Student: The target, a DNA-directed DNA polymerase from Deinococcus or one domain of it, has a phenylalanine on a loop near the end of its chain. How does this minibinder approach that site?
Target: MSYCKSLSKLASGQHKPDGLTVILPADADAVTAALPIEAFYGIGPKTAERLNALDVHTGQDLRRFSLQELQQRFGKVGQHYYNIVRGIDERPVDPSDDRKSVGSEDTFESDIRDLQLLQHTLADIAGRTAARLAHHHFAGRTITLKINFANFQQLTRQTTLPVALSTPEALHRVAVLLLTPALLQGRAVRLLGITVSALQDADQLPAQPALFQDV
Starting binder: SREARRAAALFEDLLLRYMELDVEIQDRADQPEHANLFDELEQNPEFQAKLQRLNALFEEFAAAILNGDYSNVDSYTAQIRQLLREMTEIMRSQ

This is the structural model for those sequences.
Amino acid sequence: MSYCKSLSKLASGQHKPDGLTVILPADADAVTAALPIEAFYGIGPKTAERLNALDVHTGQDLRRFSLQELQQRFGKVGQHYYNIVRGIDERPVDPSDDRKSVGSEDTFESDIRDLQLLQHTLADIAGRTAARLAHHHFAGRTITLKINFANFQQLTRQTTLPVALSTPEALHRVAVLLLTPALLQGRAVRLLGITVSALQDADQLPAQPALFQDV
Amino acid sequence: SREARRAAALFEDLLLRYMELDVEIQDRADQPEHANLFDELEQNPEFQAKLQRLNALFEEFAAAILNGDYSNVDSYTAQIRQLLREMTEIMRSQ
């Protein structure tokens, strides 16, 4: 199995959440400061409207409030707001939604060597993966390509993006970029797979422009 | 809106360039003569500073798009492109 690293893992002093519903890392201050208030766990649309009325739109804005101020304004829930913008989550994870990754794969009837054909086969895999993401209301920031070669070697390659993806077109485009001639080294491929991880609840994401439409 | 579509297209192009750099690092690091590339980049202060700036700019640009603020789209695009070029040069010089 090939060990993959990415640009996001090269950043000194930067840590990624282990799971979206469990822990916000304590050392992710810059990341949480820039997030829209709606992106925080436990802040729904009505709460976001109240915070926006106080001119609070980002984690940085909310961090300006002391614990005492938040408790005075919001009562007991003020402790929760204080904690979540600092990467502290005191509440249990919803056990009905503890999935860490979503993916699909195909084993080919005949092994494939041609790069363009392999790239084309990824479209169907991307479509099924996106449908499973949609079924669970997920988007994810990490896309992993899985390859099994005819010679029984296996490897994976991944990339982590600054935004979460969920559409067939976006997943296909990323998977095609990951699948390079240098990775294949002329070997015939028996299986391709796409896995999406670093999942976020798509219903709680801010509205985003459509990405990778009509590529 | 036309501005929103243009901003999304520019952001998409920047993501593609980001991924191209990431994939080039990975392909290069698989070569025996560059087996230490990740360690060299991790220990390179200039590369790390540019990577931190790059991540911050992506976050700012995404937040601007989400808020419907397109006034700085060209500035974000130019700065991110320049950083990606500079980081690519540093990586290739290792």

Tutor: The binder's first helix touches that residue, Phe212, and runs along the target's Arg157 to Leu161 strand and the helix bearing Val174 and Leu177. Its third helix reaches the target's Pro162 and Pro209. All structures and outcomes here come from computation, with no assay behind them. Each round is compared with the parent sequence, the best design so far.

Student: Does Phe11→Ala/Tyr18→Phe/Asp22→Pro/Gln52→Asn hurt binding?

Tutor: Yes, predicted binding falls sharply, and no reliable pose emerges. In the parent, Phe11 rests on the target's Val163 and Leu211, Tyr18 on its Leu7 and Leu161, and Asp22 hydrogen-bonds to its Thr159 and Leu7 backbone. Alanine removes a ring and proline may distort the first helix, but the blame cannot be divided.

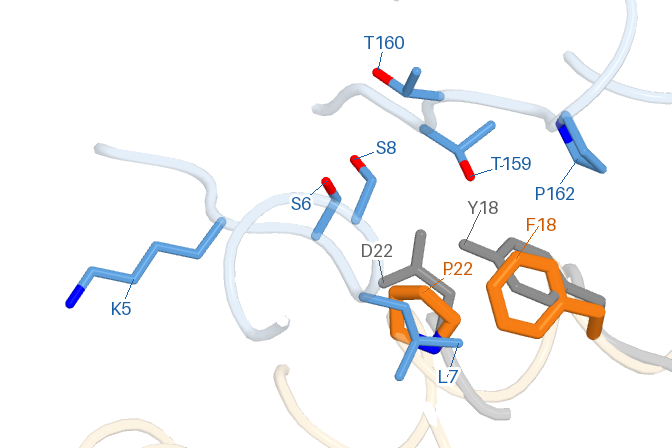
Asp22→Pro and Tyr18→Phe are laid onto the parent pose near the target's Leu7, Thr159 and Pro162, with old side chains gray, new ones orange and target residues blue. Here and below, any dashes link polar atoms that lie close in one sampled model; only those that persist from model to model count as bonds in the text.

Student: Does Val23→Glu/Ile25→Ala/Glu42→Gln/Ile65→Val strengthen or weaken the complex?

Tutor: It greatly weakens the modelled complex, again leaving the pose uncertain. The parent's Val23, Ile25 and Ile65 cover the target's Leu178, Leu7 and Pro209, respectively. Putting a charge at one greasy contact while trimming the others plausibly costs too much.

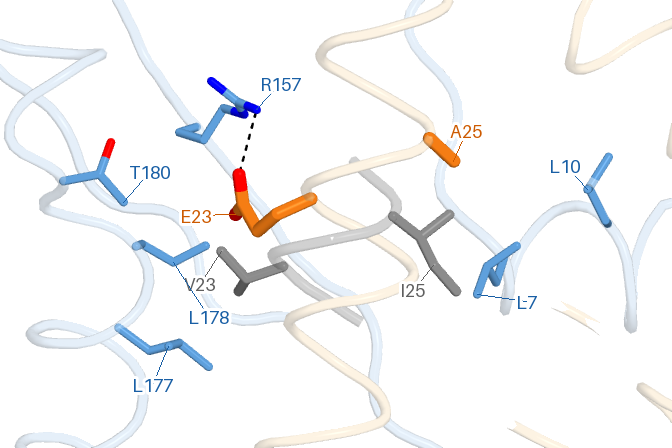
Val23→Glu and Ile25→Ala appear with the target's Leu7, Leu177 and Leu178.

Student: Does the binder bind better with Asp22→Gly alone?

Tutor: No, it is predicted to bind far worse. Glycine loses the hydrogen bonds to the target's Thr159 and Leu7, only grazes Leu7, and the binder shifts. This lone replacement suggests that the aspartate holds the first helix in position, although glycine may also loosen the helix itself.

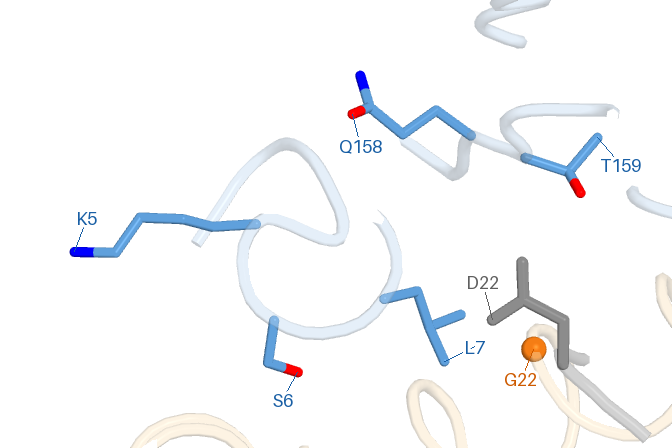
Asp22→Gly is shown beside the target's Ser6, Leu7 and Thr159.

Student: Does Leu16→Thr hurt binding?

Tutor: No, it helps in the prediction, and Thr16 joins the parent sequence. Leucine presses on the target's Arg173 and Phe212, whereas the smaller threonine only brushes them. Elsewhere, binder Asp39 gains a salt bridge to target Lys5, and binder Gln52 meets target His15. Less bulk may let the helix settle, though the local contacts do not explain the gain.

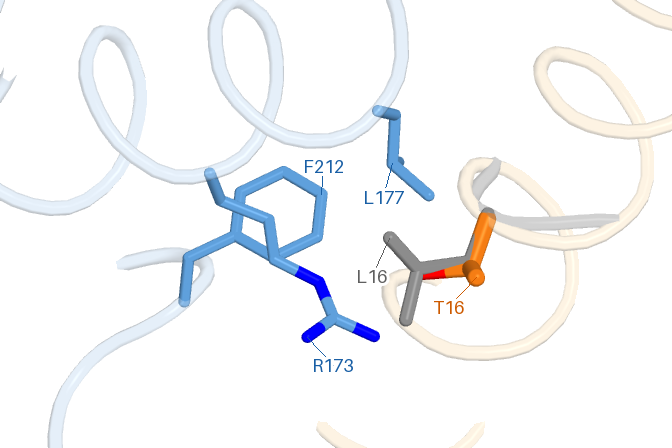
Leu16→Thr is drawn with the target's Arg173, Leu177 and Phe212.

Student: What does Glu20→Leu/Asp22→Ala/Glu42→Arg/Leu51→Phe do to the strength of the complex?

Tutor: It weakens it greatly, by prediction. The pose moves, and Ala22 and Phe51 leave the target's Leu7 for its Leu20. Alanine cannot make the aspartate's hydrogen bonds, and binder Asp27 also loses the target's Arg157 and Thr180. Alanine favors helices, so this hints that the aspartate's polar contacts matter, though other replacements accompany it.

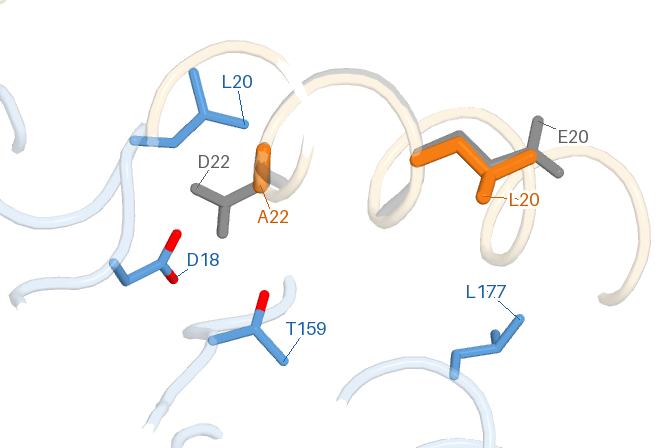
Asp22→Ala and Glu20→Leu are shown near the target's Leu20, Thr159 and Leu177, with the old binder laid onto the new pose.

Student: Is binding better with Glu12→Asp/Glu20→Arg/Asp27→Glu?

Tutor: No, it is computed to be about the same, so the parent stays. Asp12 still touches the target's Phe212 but drops the hydrogen bond to its backbone. Glu27 preserves the salt bridge to the target's Arg157 and the hydrogen bond to its Thr180, so either acid seems to fit. Position 20 remains peripheral despite its reversed charge.

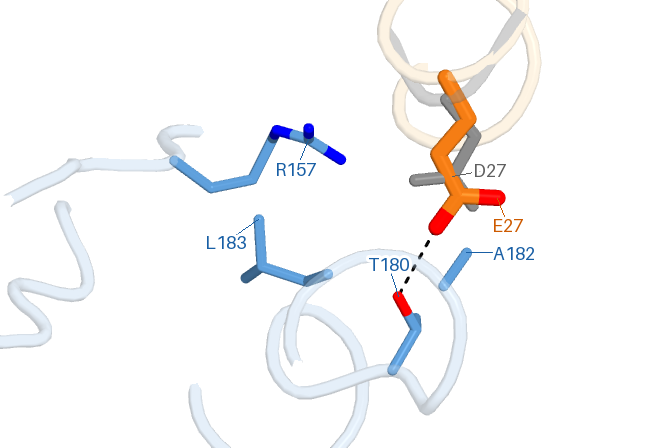
Asp27→Glu appears with the target's Arg157, Thr180 and Ala182.

Student: Does Glu12→Phe/Asn55→Trp/Phe58→Ile/Leu66→Met hurt?

Tutor: No, predicted binding is essentially unchanged. Phe12 trades the target's Phe212 for its Ala170 and Arg173. Trp55 spreads over the target's Ser8, Ala11, Leu161 and Pro162, and Ile58 keeps the contact with Pro162. Meanwhile, binder Phe11 and Leu15 lose some packing, so gains and losses may cancel.

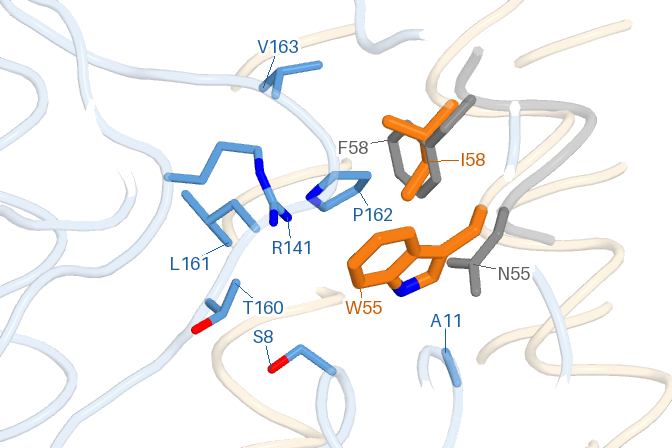
Asn55→Trp and Phe58→Ile are drawn near the target's Ser8, Ala11, Leu161 and Pro162.

Student: Does Ala4→Tyr/Asp27→Glu/Glu42→Met/Leu66→Gly strengthen or weaken the complex?

Tutor: It strengthens the predicted complex, and all four replacements carry forward. Where alanine has no steady contact, Tyr4 lies on the target's Pro209 and hydrogen-bonds to its Ala210 backbone. Met42 packs against the target's Leu10, while Gly66 gives up leucine's packing on its Pro206 and Gln208. Glu27 keeps the target's Thr180 but loses the Arg157 salt bridge. An aromatic ring suits proline's flat face, making Tyr4 a plausible contributor, but no variant isolates it.

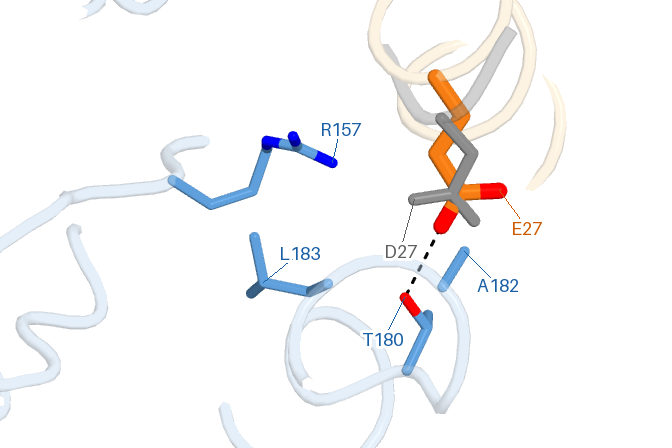
Asp27→Glu is shown with the target's Arg157, Thr180, Ala182 and Leu183.

Student: Does the binder do better with Tyr4→Phe/Thr16→Ala/Glu20→Lys/Asp22→Glu?

Tutor: No, its expected binding is far worse. Phe4 stays on the target's Pro209 but lacks the hydroxyl that could bond to Ala210. Glu22 still bonds to the target's Thr159, but exchanges Ser6 and Leu7 for the Thr160 backbone. Positions 16 and 20 have little contact before or after. The longer acid may misplace the helix, though the missing hydroxyl could also matter.

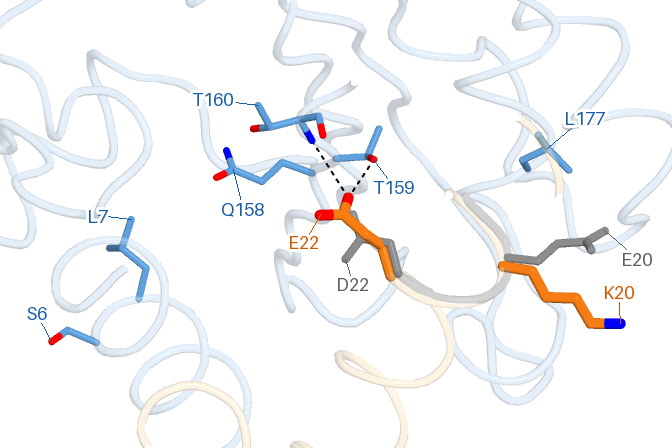
Asp22→Glu and Glu20→Lys appear near the target's Leu7, Thr159, Thr160 and Leu177.

Student: Does Met19→Gln/Asp22→Gln/Glu27→Tyr/Gly66→Ser hurt binding?

Tutor: Yes, severely in the prediction, which finds no dependable pose. The parent's Met19 sits among the target's Thr159, Leu161, Val174 and Leu177, a mostly nonpolar patch where a polar amide probably fits poorly. The acids that bond to the target's Thr159 and Thr180 go too, so several causes are possible.

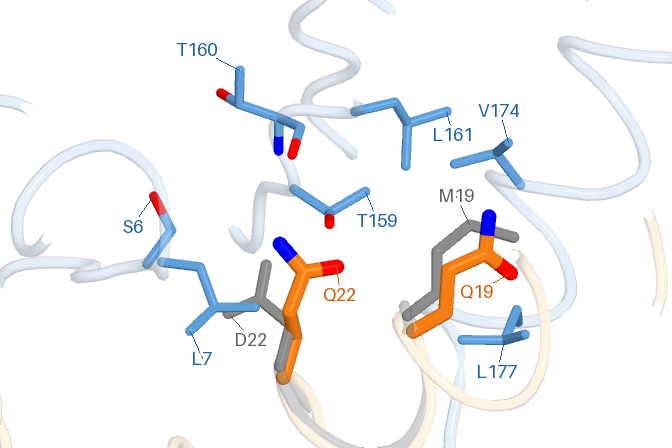
Asp22→Gln and Met19→Gln are laid onto the parent pose beside the target's Thr159, Leu161, Val174 and Leu177.

Student: Is the complex stronger or weaker with Gln26→Arg/Phe38→Tyr/Gln52→Tyr/Glu59→Met?

Tutor: Neither, as modelled, although the pose changes. Arg26 loses glutamine's hydrogen bond to the target's Gln158 backbone and forms a salt bridge with its Asp18, but also sits close to the positive Arg157. Tyr38, Tyr52 and Met59 find new partners, including the target's Gly19, Leu35 and Tyr41. Attraction, repulsion and repacking may balance out.

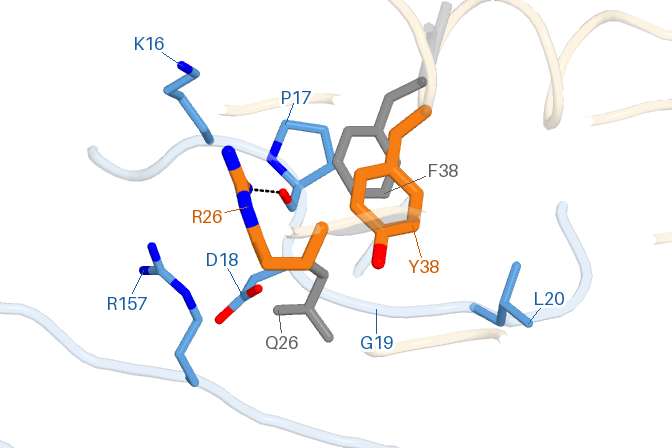
Gln26→Arg and Phe38→Tyr are drawn near the target's Asp18, Gly19 and Arg157, with the old binder laid onto the new pose.

Student: Does Phe38→Ile alone give better binding?

Tutor: No, predicted binding is about the same. On the binder's second helix, isoleucine keeps the target's Lys5 but lets go of its Ser6 and Leu10. Binder Ile25 and Leu41 also lose packing nearby, suggesting that some contacts with the start of the target chain are dispensable.

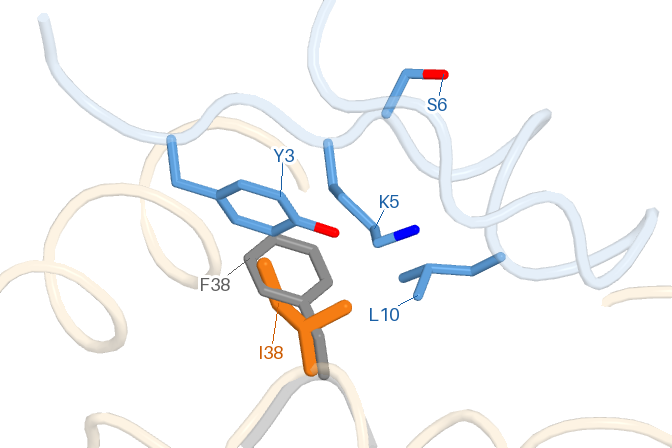
Phe38→Ile is shown with the target's Lys5, Ser6 and Leu10.

Student: Does Glu12→Leu/Leu15→Ala/Leu41→Arg hurt?

Tutor: Yes, the computed loss of binding is large. Leu12 still touches the target's Leu211 and Phe212, without the backbone hydrogen bond. Ala15 no longer reaches the target's Leu161, Pro162 or Phe212, Arg41 leaves its Leu10, and the binder shifts. Earlier rounds tolerate losing that hydrogen bond and the Leu10 contact, so I suspect the gap at position 15, though it is not tested alone.

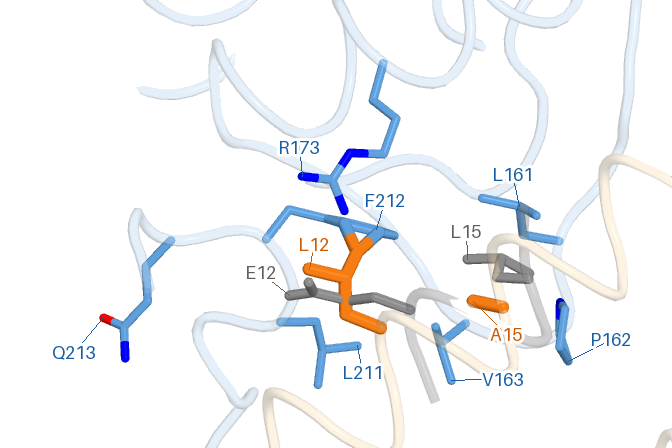
Glu12→Leu and Leu15→Ala appear with the target's Leu161, Pro162, Leu211 and Phe212.

Student: Does Leu51→Tyr/Glu59→Tyr/Ala62→Tyr/Ile65→Tyr strengthen or weaken the complex?

Tutor: It does neither in the prediction. Ala62 meets only the target's Gln208, while Tyr62 adds Val163, Pro209 and Leu211 and bonds to the Pro209 backbone. Tyr65 stays on that proline, but Tyr51 and Tyr59 have no stable partner. In the shifted pose, binder Tyr4 loses its hydrogen bond and Phe11 leaves the proline, so the new rings may just displace existing contacts.

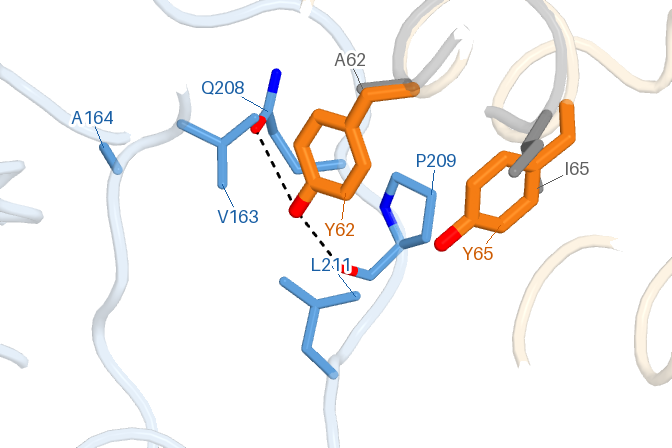
Ala62→Tyr and Ile65→Tyr are shown near the target's Val163, Pro209 and Leu211, with the old binder laid onto the new pose.

Student: Does the binder bind better with Leu41→Met/Ala63→Asp/Asn67→Trp?

Tutor: No, about the same, by prediction. Met41 takes over leucine's contact with the target's Leu10. Positions 63 and 67 previously just skim the target's Ala207, and now Asp63 touches its Lys46 while Trp67 meets its Arg50, Phe74 and Ala207. These extra contacts at the rim apparently add little.

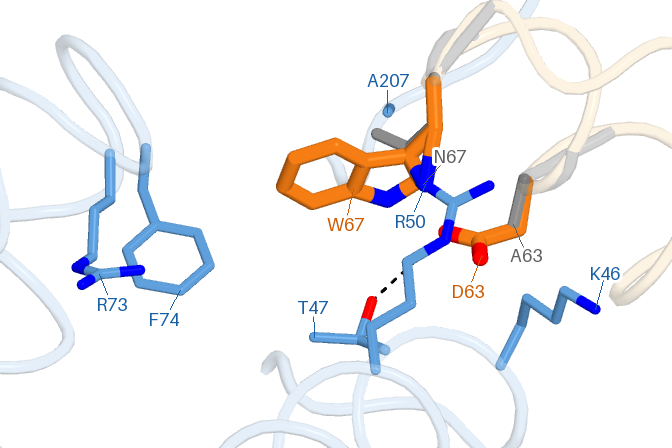
Asn67→Trp and Ala63→Asp are drawn near the target's Lys46, Arg50 and Phe74, with the old binder laid onto the new pose.

Student: Does Glu12→Asp/Met19→Ile/Glu59→Arg hurt binding?

Tutor: No, it helps predicted binding, and all three enter the parent sequence. Asp12 keeps the hydrogen bond to the target's Phe212 backbone, and Ile19 fills the same patch as methionine with a less flexible side chain. Where glutamate hardly touches the target's Pro162, Arg59 packs against it and bonds to its backbone, despite the target's positive Arg141 nearby. As the pose shifts, binder Val23 regains the target's Leu178, while Asp22 releases its Ser6 and Leu7 but keeps Thr159. Snugger packing and the new bond may both help, but the credit is shared.

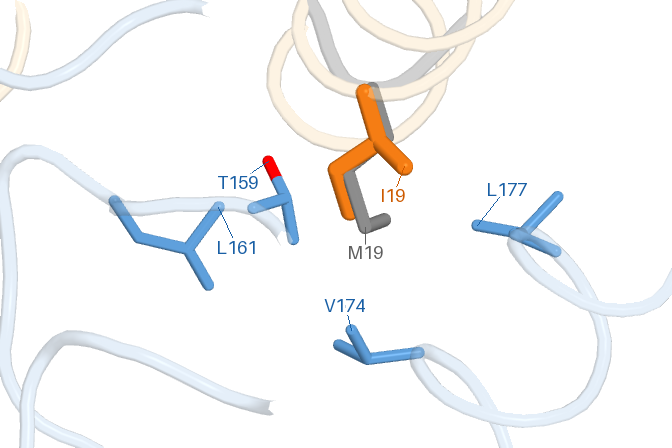
Met19→Ile appears with the target's Thr159, Leu161, Val174 and Leu177, with the old binder laid onto the new pose.

Student: Does Ile19→Trp strengthen or weaken the complex?

Tutor: It weakens the modelled complex greatly. Tryptophan keeps the target's Leu161, Val174 and Leu177 and reaches its Arg173 and Phe212, but leaves Thr159. The binder moves, pulling its Leu15 off target Leu161 and its Thr16 off target Leu177. The ring is probably too bulky for a patch that accepts methionine and isoleucine.

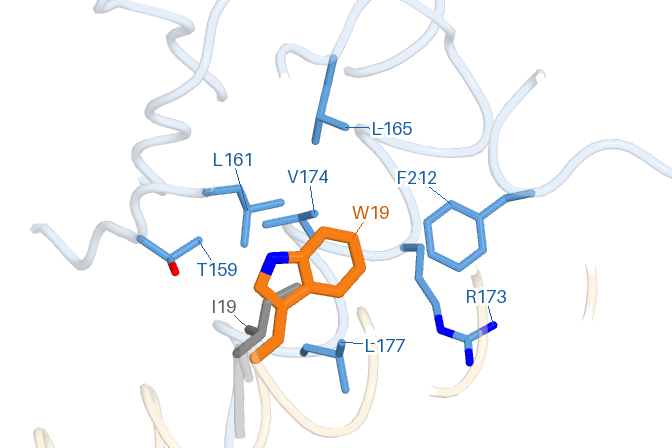
Ile19→Trp is shown among the target's Leu161, Arg173, Val174, Leu177 and Phe212.

Student: Which design is best overall?

Tutor: The one carrying Ala4→Tyr/Glu12→Asp/Leu16→Thr/Met19→Ile/Asp27→Glu/Glu42→Met/Glu59→Arg/Leu66→Gly. It is predicted to bind far better than the starting binder, with a confidently modelled interface.
Final binder: SREYRRAAALFDDLLTRYIELDVEIQERADQPEHANLFDELMQNPEFQAKLQRLNALFREFAAAIGNGDYSNVDSYTAQIRQLLREMTEIMRSQ

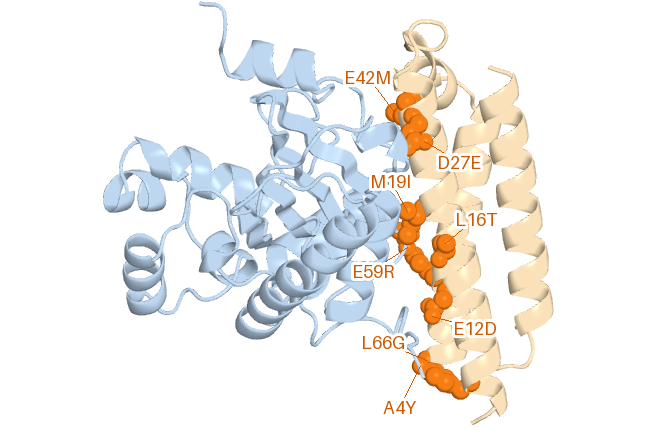
The whole final complex shows the target in pale blue, the binder in pale orange and side chains that differ from the start as orange spheres.

Student: So what does this target want from a binder?

Tutor: The predictions favor a first helix that lays medium-sized nonpolar side chains on the target: isoleucine or methionine at binder position 19 against Leu161, Val174 and Leu177, and probably leucine at 15 against Pro162 and Phe212. They favor aspartate at 22, bonded to the target's Thr159, and threonine over leucine at 16.

With less certainty, since these change only in groups, they favor binder Tyr4 and Phe11 around the target's Pro209, Val23 on its Leu178, Arg59 at its Pro162, and acids at 12 and 27 for its Phe212 backbone and Thr180. They disfavor tryptophan at 19, emptying position 15, and replacing Asp22, as every variant lacking it fares far worse. Extra aromatic bulk along the third helix brings no predicted gain.